Side-chain replacements in a minibinder against a KTSC domain-containing protein

The target was a KTSC domain-containing protein from the Rhizobium/Agrobacterium group.

Target sequence: MPDYLQCREAGEAGWELMRIHLRSKLIDSIEYDEMSFRMTVFMSNGQVREFCEVPVVVIADLCDASSPGNYYMRAIRNRYPAP

Starting binder sequence: QSYEEALEDLGKEIAFLKAKLEEIDAGDREDEKIKVAEMLEMAAELVEMAKNGEEPDYEIMMHIIYELKDIAEIMEELAQ

Predicted structure:
């Protein structure tokens, strides 16, 4: 089972805001909104990138990847529309 | 150096690193060695994606360059 739920911060808001930190020199962290299927990628260089229509399985696969940066480049950057 | 030549060189470097990885005895860190092998396979896929693109993709090329540097550092640590 992917561990992405274990990175959720408890209790600050009454809605699901998940911030997940990744072991990657390319990506610092992501946020995923399960209600809107929106993923925000916080790049290590300070850039913020948003993607729409992202299924939760992609979040799980990103969190389980041996290299989240490789997975992002292969499966996310050119595959999901920006807002 | 042309974009296509740079991609060919990256492919050769990946093949070299795969061969070097096979020589490493990781001992009790075998799961780390397996992860490195997976990283190298994904890097090879990224090179092929870049080769098949209609235009040069310098973001992916730079990412591959830095990823291979990280992989080489991990492999040096595993070989100790």
């Amino acid at each position: 089972m992917p561990d992405y739920l274990q990175c959720r911060e408890a209790g600050e808001a009454g809605w699901e805001l998940m911030r997940i930190h990744l072991r990657s020199k390319l990506i610092d962290s992501i946020e995923y909104d399960e209600m809107s299927f929106r993923m925000t990628v916080f790049m290590s260089n300070g850039q913020v990138r948003e993607f729409c229509e992202v299924p939760v399985v992609v979040i799980a696969d990103l969190c389980d990847a041996s290299s989240p940066g490789n997975y992002y480049m292969r499966a996310i950057r050119n595959r999901y529309p920006a807002p | 150096q042309s974009y296509e030549e740079a991609l060919e060189d990256l492919g050769k470097e990946i093949a070299f690193l795969k061969a070097k990885l096979e020589e490493i005895d990781a001992g009790d860190r075998e799961d780390e060695k397996i992860k490195v092998a997976e990283m190298l396979e994904m890097a090879a896929e990224l090179v092929e994606m870049a080769k098949n693109g209609e235009e040069p993709d310098y973001e992916i090329m730079m990412h591959i360059i830095y990823e291979l540097k990280d992989i080489a550092e991990i492999m040096e640590e595993l070989a100790q």

All structures and binding effects described here came from computation rather than measurement.

1. When E45I was made in the starting binder, predicted binding to the target went down. The replacement exchanged a carboxylate in helix 2 for a branched hydrocarbon. Neither version could be placed reliably on the target, so contacts did not explain the decline. The starting design remained the running best.

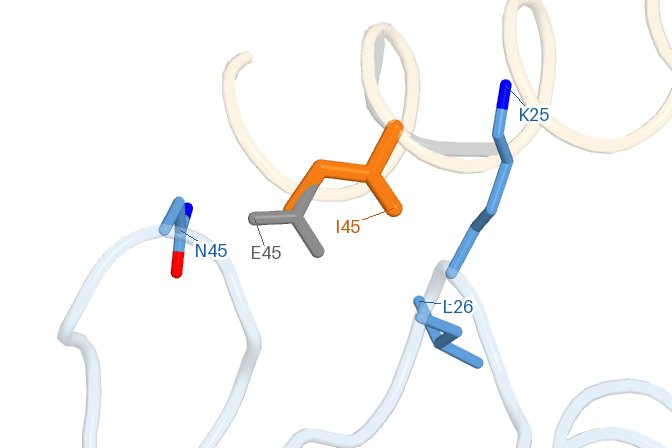
E45I near target Lys25, Leu26 and Asn45, with the old binder laid onto the new pose and the old side chain in gray, the new one in orange and target residues in blue. The close-ups each come from a single predicted structure, whose polar contacts are dashed; the discussion ignores those that don't recur across predictions.

2. The predicted change in binding for M39Q was essentially none. Glutamine kept roughly the length of this helix 2 methionine but ended in a polar amide. With the binding arrangement uncertain before and after, the tie said little about what the position needed, and Met39 was retained.

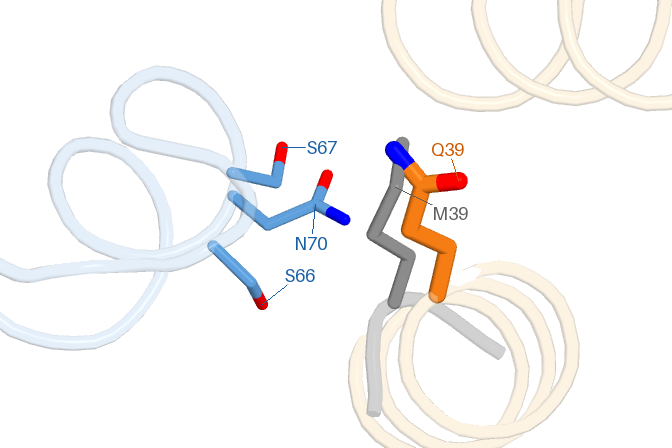
M39Q beside target Ser66, Ser67 and Asn70.

3. E45Q likely made the binder, as modelled, neither tighter nor looser than the running best. Set beside step 1, this suggested that isoleucine's shape or hydrophobicity had mattered more than the loss of charge, although there was again no dependable complex to inspect. Glu45 was kept.

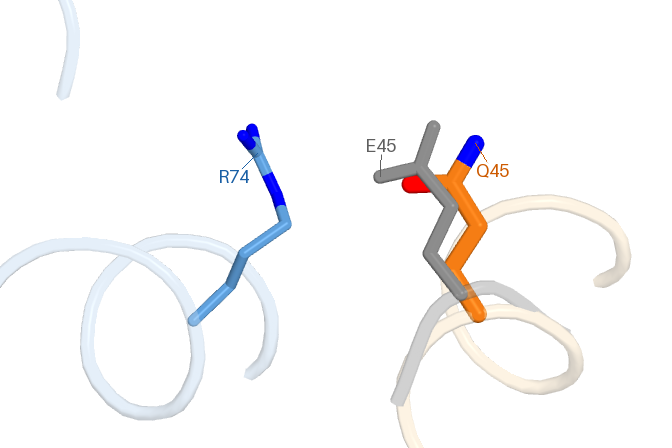
E45Q beside target Arg74.

4. The binder with E38L+D70Q was predicted to underperform the running best. The pair removed acidic groups from helices 2 and 3, substituting a hydrocarbon and a neutral amide. The binder's placement remained unresolved, and the decline could not be assigned to either replacement. Both were dropped.

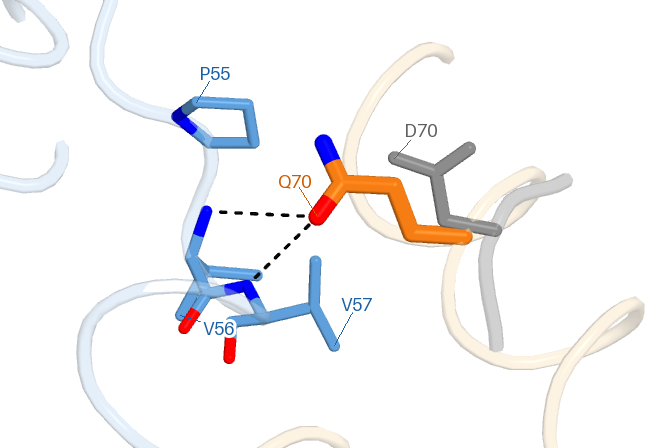
D70Q near target Pro55, Val56 and Val57, with the old binder laid onto the new pose.

5. When E59N+H63W was introduced, predicted binding fell. Both replacements lay in helix 3, about a turn apart: an acid became a shorter amide, and an imidazole became a bulky indole. No trustworthy contacts emerged to account for the result, and the starting design stayed in place.

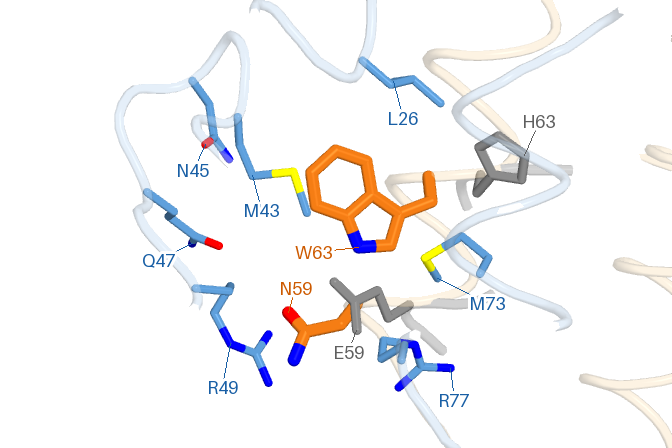
E59N+H63W with target Leu26, Met43, Arg49, Met73 and Arg77 among the surrounding residues.

6. The predicted change in binding for H63Q was an increase. With His63 in helix 3 the binder had lacked a well-defined position, whereas Gln63 rested against Gly69, Asn70 and Met73 on a target helix. Glycine leaves a shallow recess on a helix surface, and the flexible glutamine may have adapted to it better than the compact, polar imidazole. This variant became the running best.

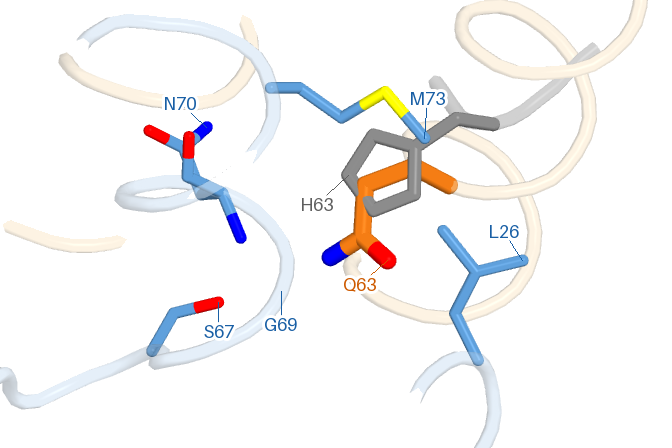
H63Q with target Leu26, Ser67, Gly69, Asn70 and Met73.

7. Q63F likely made a tighter binder than the running best, according to the prediction. Phe63 kept the contacts with target Gly69, Asn70 and Met73 and also reached Leu26, plausibly because a flat, nonpolar ring covered this patch more fully. In helix 2, binder Glu38 gained a hydrogen bond to target Ser66, Met39 settled against that same serine, and Met42 met target Ser67. The salt bridge from binder Glu45 to target Arg74 was lost, as was the contact of binder Tyr66 with target Lys25. Phe63 was carried forward.

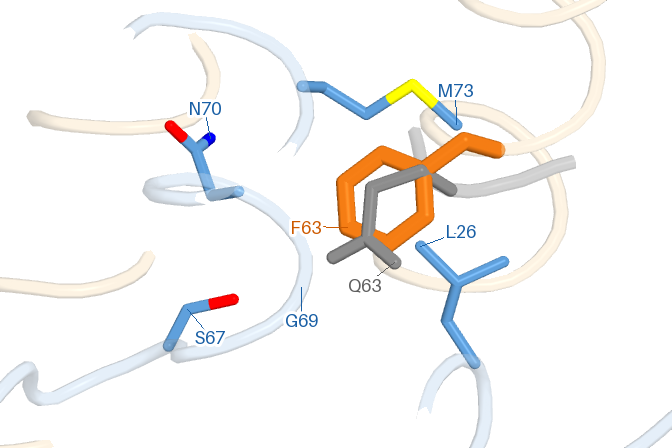
Q63F with target Leu26, Ser67, Gly69, Asn70 and Met73.

8. The binder with E59K+F63Y was predicted to fall far short of the running best. Glu59 had formed salt bridges with target Arg49 and Arg77 while lying against Met73, but the variant could no longer be positioned with confidence. A lysine facing those arginines would probably be repelled. The ring at binder position 63 had also acquired a hydroxyl, however, so charge reversal could not take the blame alone. Neither replacement was kept.

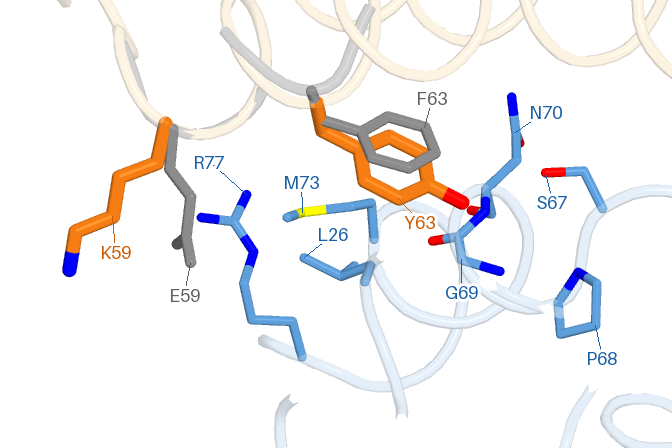
E59K+F63Y laid onto the earlier design's pose, near target Leu26, Gly69, Asn70, Met73 and Arg77.

9. When M39Q+I60Q was made, predicted binding dropped steeply. Gln39 only grazed target Ser66, where methionine had fitted closely, and binder Glu38 lost its hydrogen bond to that serine. In helix 3, Ile60 had leaned on target Met73 and Arg77, whereas Gln60 offered a hydrogen bond to Arg77 instead. The new polar contact apparently did not repay the lost packing, though the share of each replacement was unknown. The running best was unchanged.

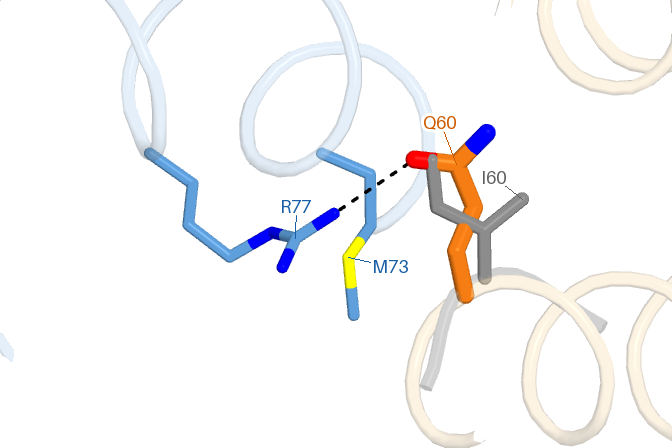
I60Q beside target Met73 and Arg77.

10. The predicted change in binding for M39R was a large decrease. Methionine had lain against target Ser66, and with arginine the complex had no reliable geometry. A charged guanidinium group is costly to withdraw from water and may have been unwelcome on a target face already rich in basic residues. The binder kept Met39.

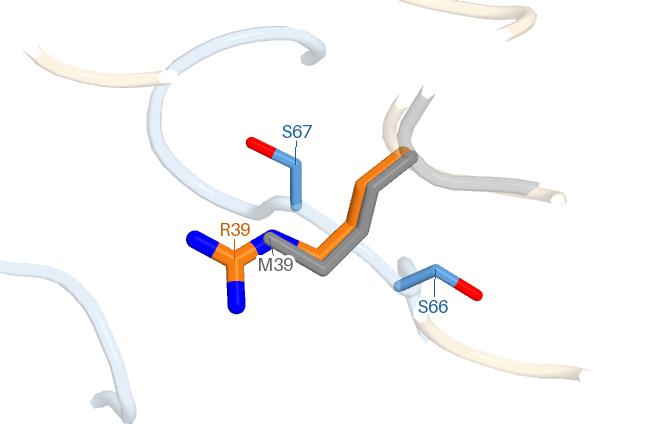
M39R laid onto the earlier design's pose, beside target Ser66 and Ser67.

11. F63Y likely made the binder, as modelled, far looser than the running best. Tyr63 still touched target Leu26, Gly69, Asn70 and Met73, and even added a hydrogen bond to the backbone of Asn70. Yet the binder shifted: its Glu38 and Met39 lost their contacts with target Ser66, and its Ile60 parted from target Arg77. Accommodating the hydroxyl seemed to have disturbed the wider interface, and this replacement alone could have sufficed for the decline in step 8. Phe63 stayed.

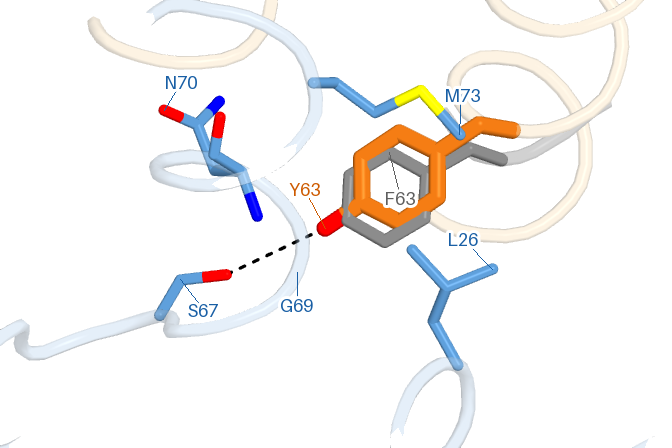
F63Y with target Leu26, Ser67, Gly69, Asn70 and Met73.

12. The binder with K35V+M49E was predicted to underperform the running best by a wide margin. Both sites belonged to helix 2, where Lys35 had sat near the like charge of target Arg23 and Met49 had rested against target Arg74. Removing a repulsion and offering an acid to an arginine looked reasonable on charge alone, but the variant had no dependable placement. Lost methionine packing or valine's poor helix propensity might have contributed, and the step did not separate them. Both replacements were discarded.

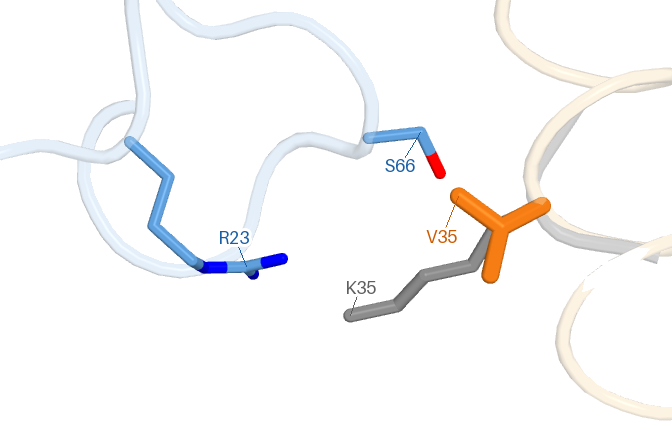
K35V laid onto the earlier design's pose, near target Arg23 and Ser66.

13. When M42G was made, predicted binding went up. Met42, in helix 2, had contacted target Ser67, Asn70 and Tyr71, with a backbone hydrogen bond to Asn70. Glycine preserved only the hydrogen bond, and binder Ile60 also lost contact with target Arg77. These losses did not explain the gain, although removing the side chain may have relieved crowding where the helices came close. The Gly42 variant became the running best.

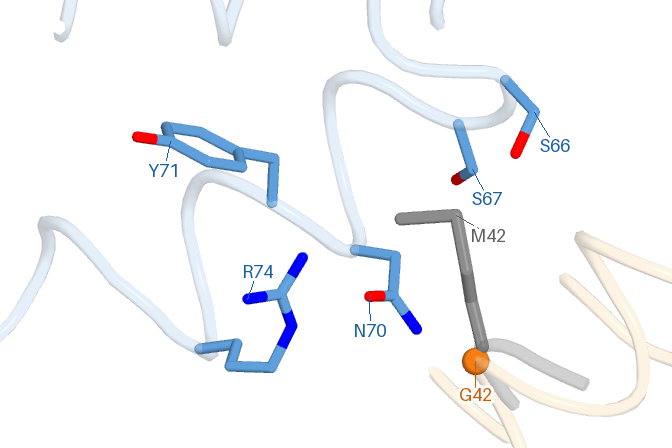
M42G with target Ser66, Ser67, Asn70, Tyr71 and Arg74.

14. The predicted change in binding for M39R, now alongside Gly42, was a large decrease. In place of methionine's contact with target Ser66, Arg39 lay close to target Arg49 in a shifted complex, and binder Asp70 no longer rested against target Lys25. The proximity of like charges supported the inference from step 10 that a cation suited this position poorly. Met39 was again retained.

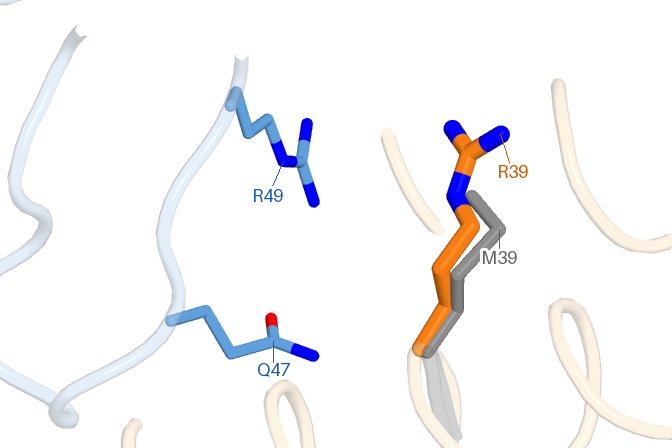
M39R near target Gln47 and Arg49, with the old binder laid onto the new pose.

15. I60A+Y66S likely made a tighter binder than the running best, by prediction. Both replacements trimmed helix 3. Ile60 had pressed against target Met73, while Ala60 only brushed Met73 and Arg77. Neither tyrosine nor serine at binder position 66 held a persistent target contact, and binder Leu46 lost its contact with target Asn70. Reduced bulk may have eased the fit, but the contacts gave no clear explanation and neither replacement could be credited separately. Both were carried forward.

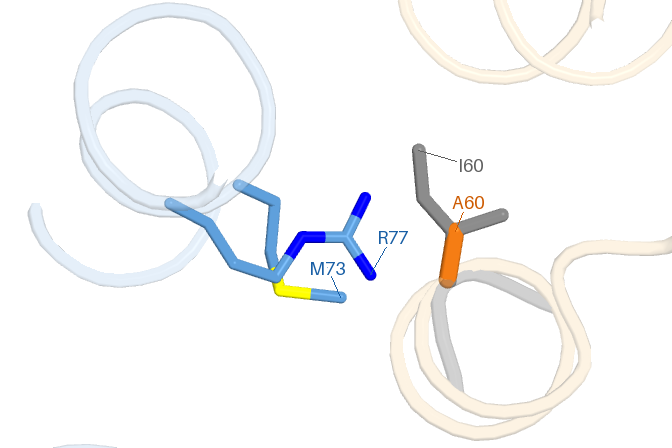
I60A beside target Met73 and Arg77.

16. The binder with E59F was predicted to trail far behind the running best. Phe59 kept contact with target Met73 and reached Leu26, but gave up the salt bridges to target Arg49 and Arg77. Added nonpolar contact was apparently a poor substitute for charge pairing here. That reading also fitted the declines seen when asparagine and lysine occupied this position in paired replacements. Glu59 was kept.

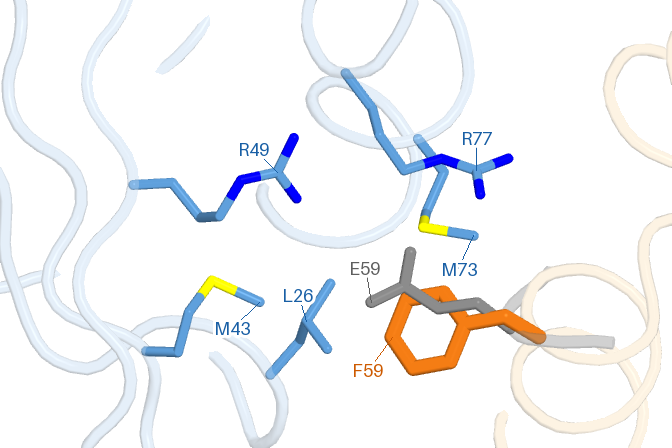
E59F with target Leu26, Met43, Arg49, Met73 and Arg77.

17. When F63S was made, predicted binding fell sharply. The phenyl ring had spanned target Leu26, Gly69, Asn70 and Met73, and without it the binder's position became uncertain. Serine was probably too short and polar to cover a patch that the longer glutamine had partly reached. The running best kept Phe63.

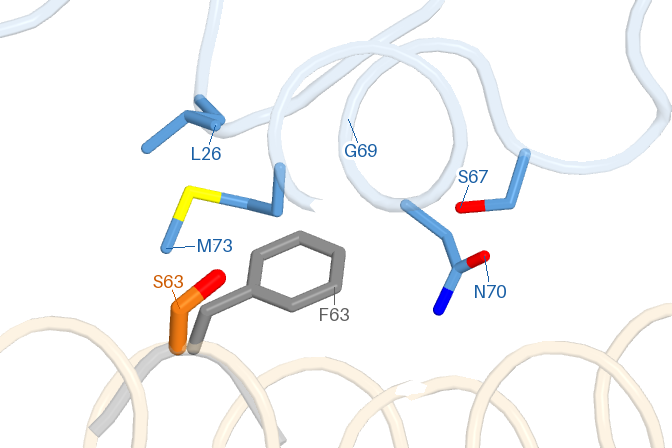
F63S laid onto the earlier design's pose, with target Leu26, Ser67, Gly69, Asn70 and Met73.

The best design overall was the one from step 15. It differed from the start by M42G+I60A+H63F+Y66S and was predicted to bind far better, through a confidently modelled interface.

Final binder sequence: QSYEEALEDLGKEIAFLKAKLEEIDAGDREDEKIKVAEMLEGAAELVEMAKNGEEPDYEAMMFIISELKDIAEIMEELAQ

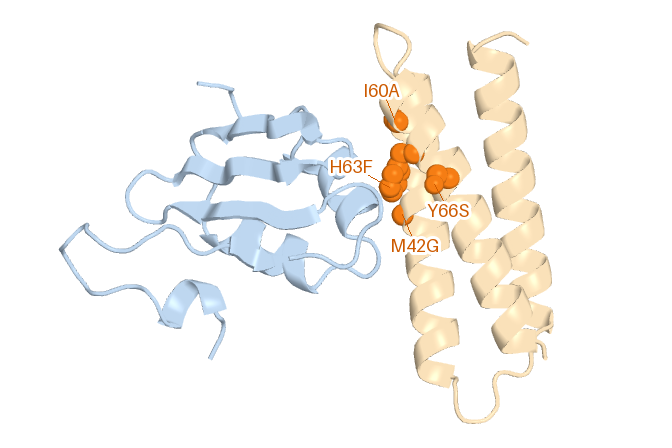
The whole final complex, with the target in pale blue, the binder in pale orange and the side chains that differ from the start as orange spheres.

Against this target, the predictions favored a nonpolar anchor flanked by acidic side chains, presented by helices 2 and 3. The anchor was binder Phe63, lying across target Leu26, Gly69, Asn70 and Met73. The best-supported acid was binder Glu59, paired with target Arg49 and Arg77. In the final model, binder Glu45, Asp57 and Asp70 also formed salt bridges with target Arg74, Arg77 and Lys25, respectively, while binder Glu38 and Glu67 hydrogen-bonded to target Ser66 and Ser67. The individual worth of these further contacts was not established.

Along helix 2, the preferred design placed nonpolar Met39 against target Ser66, Leu46 against target Met73 and Arg74, and Met49 against target Arg74. Elsewhere the predictions favored small residues: glycine at binder position 42, which kept the backbone hydrogen bond to target Asn70, and alanine at 60 with serine at 66, which were tested only together.

The predictions weighed most clearly against arginine at binder position 39, phenylalanine in place of the acid at 59, and tyrosine or serine at 63. They also gave reason to avoid gaining a hydrogen bond at the expense of neighboring contacts, particularly those of binder Glu38 and Met39 with target Ser66.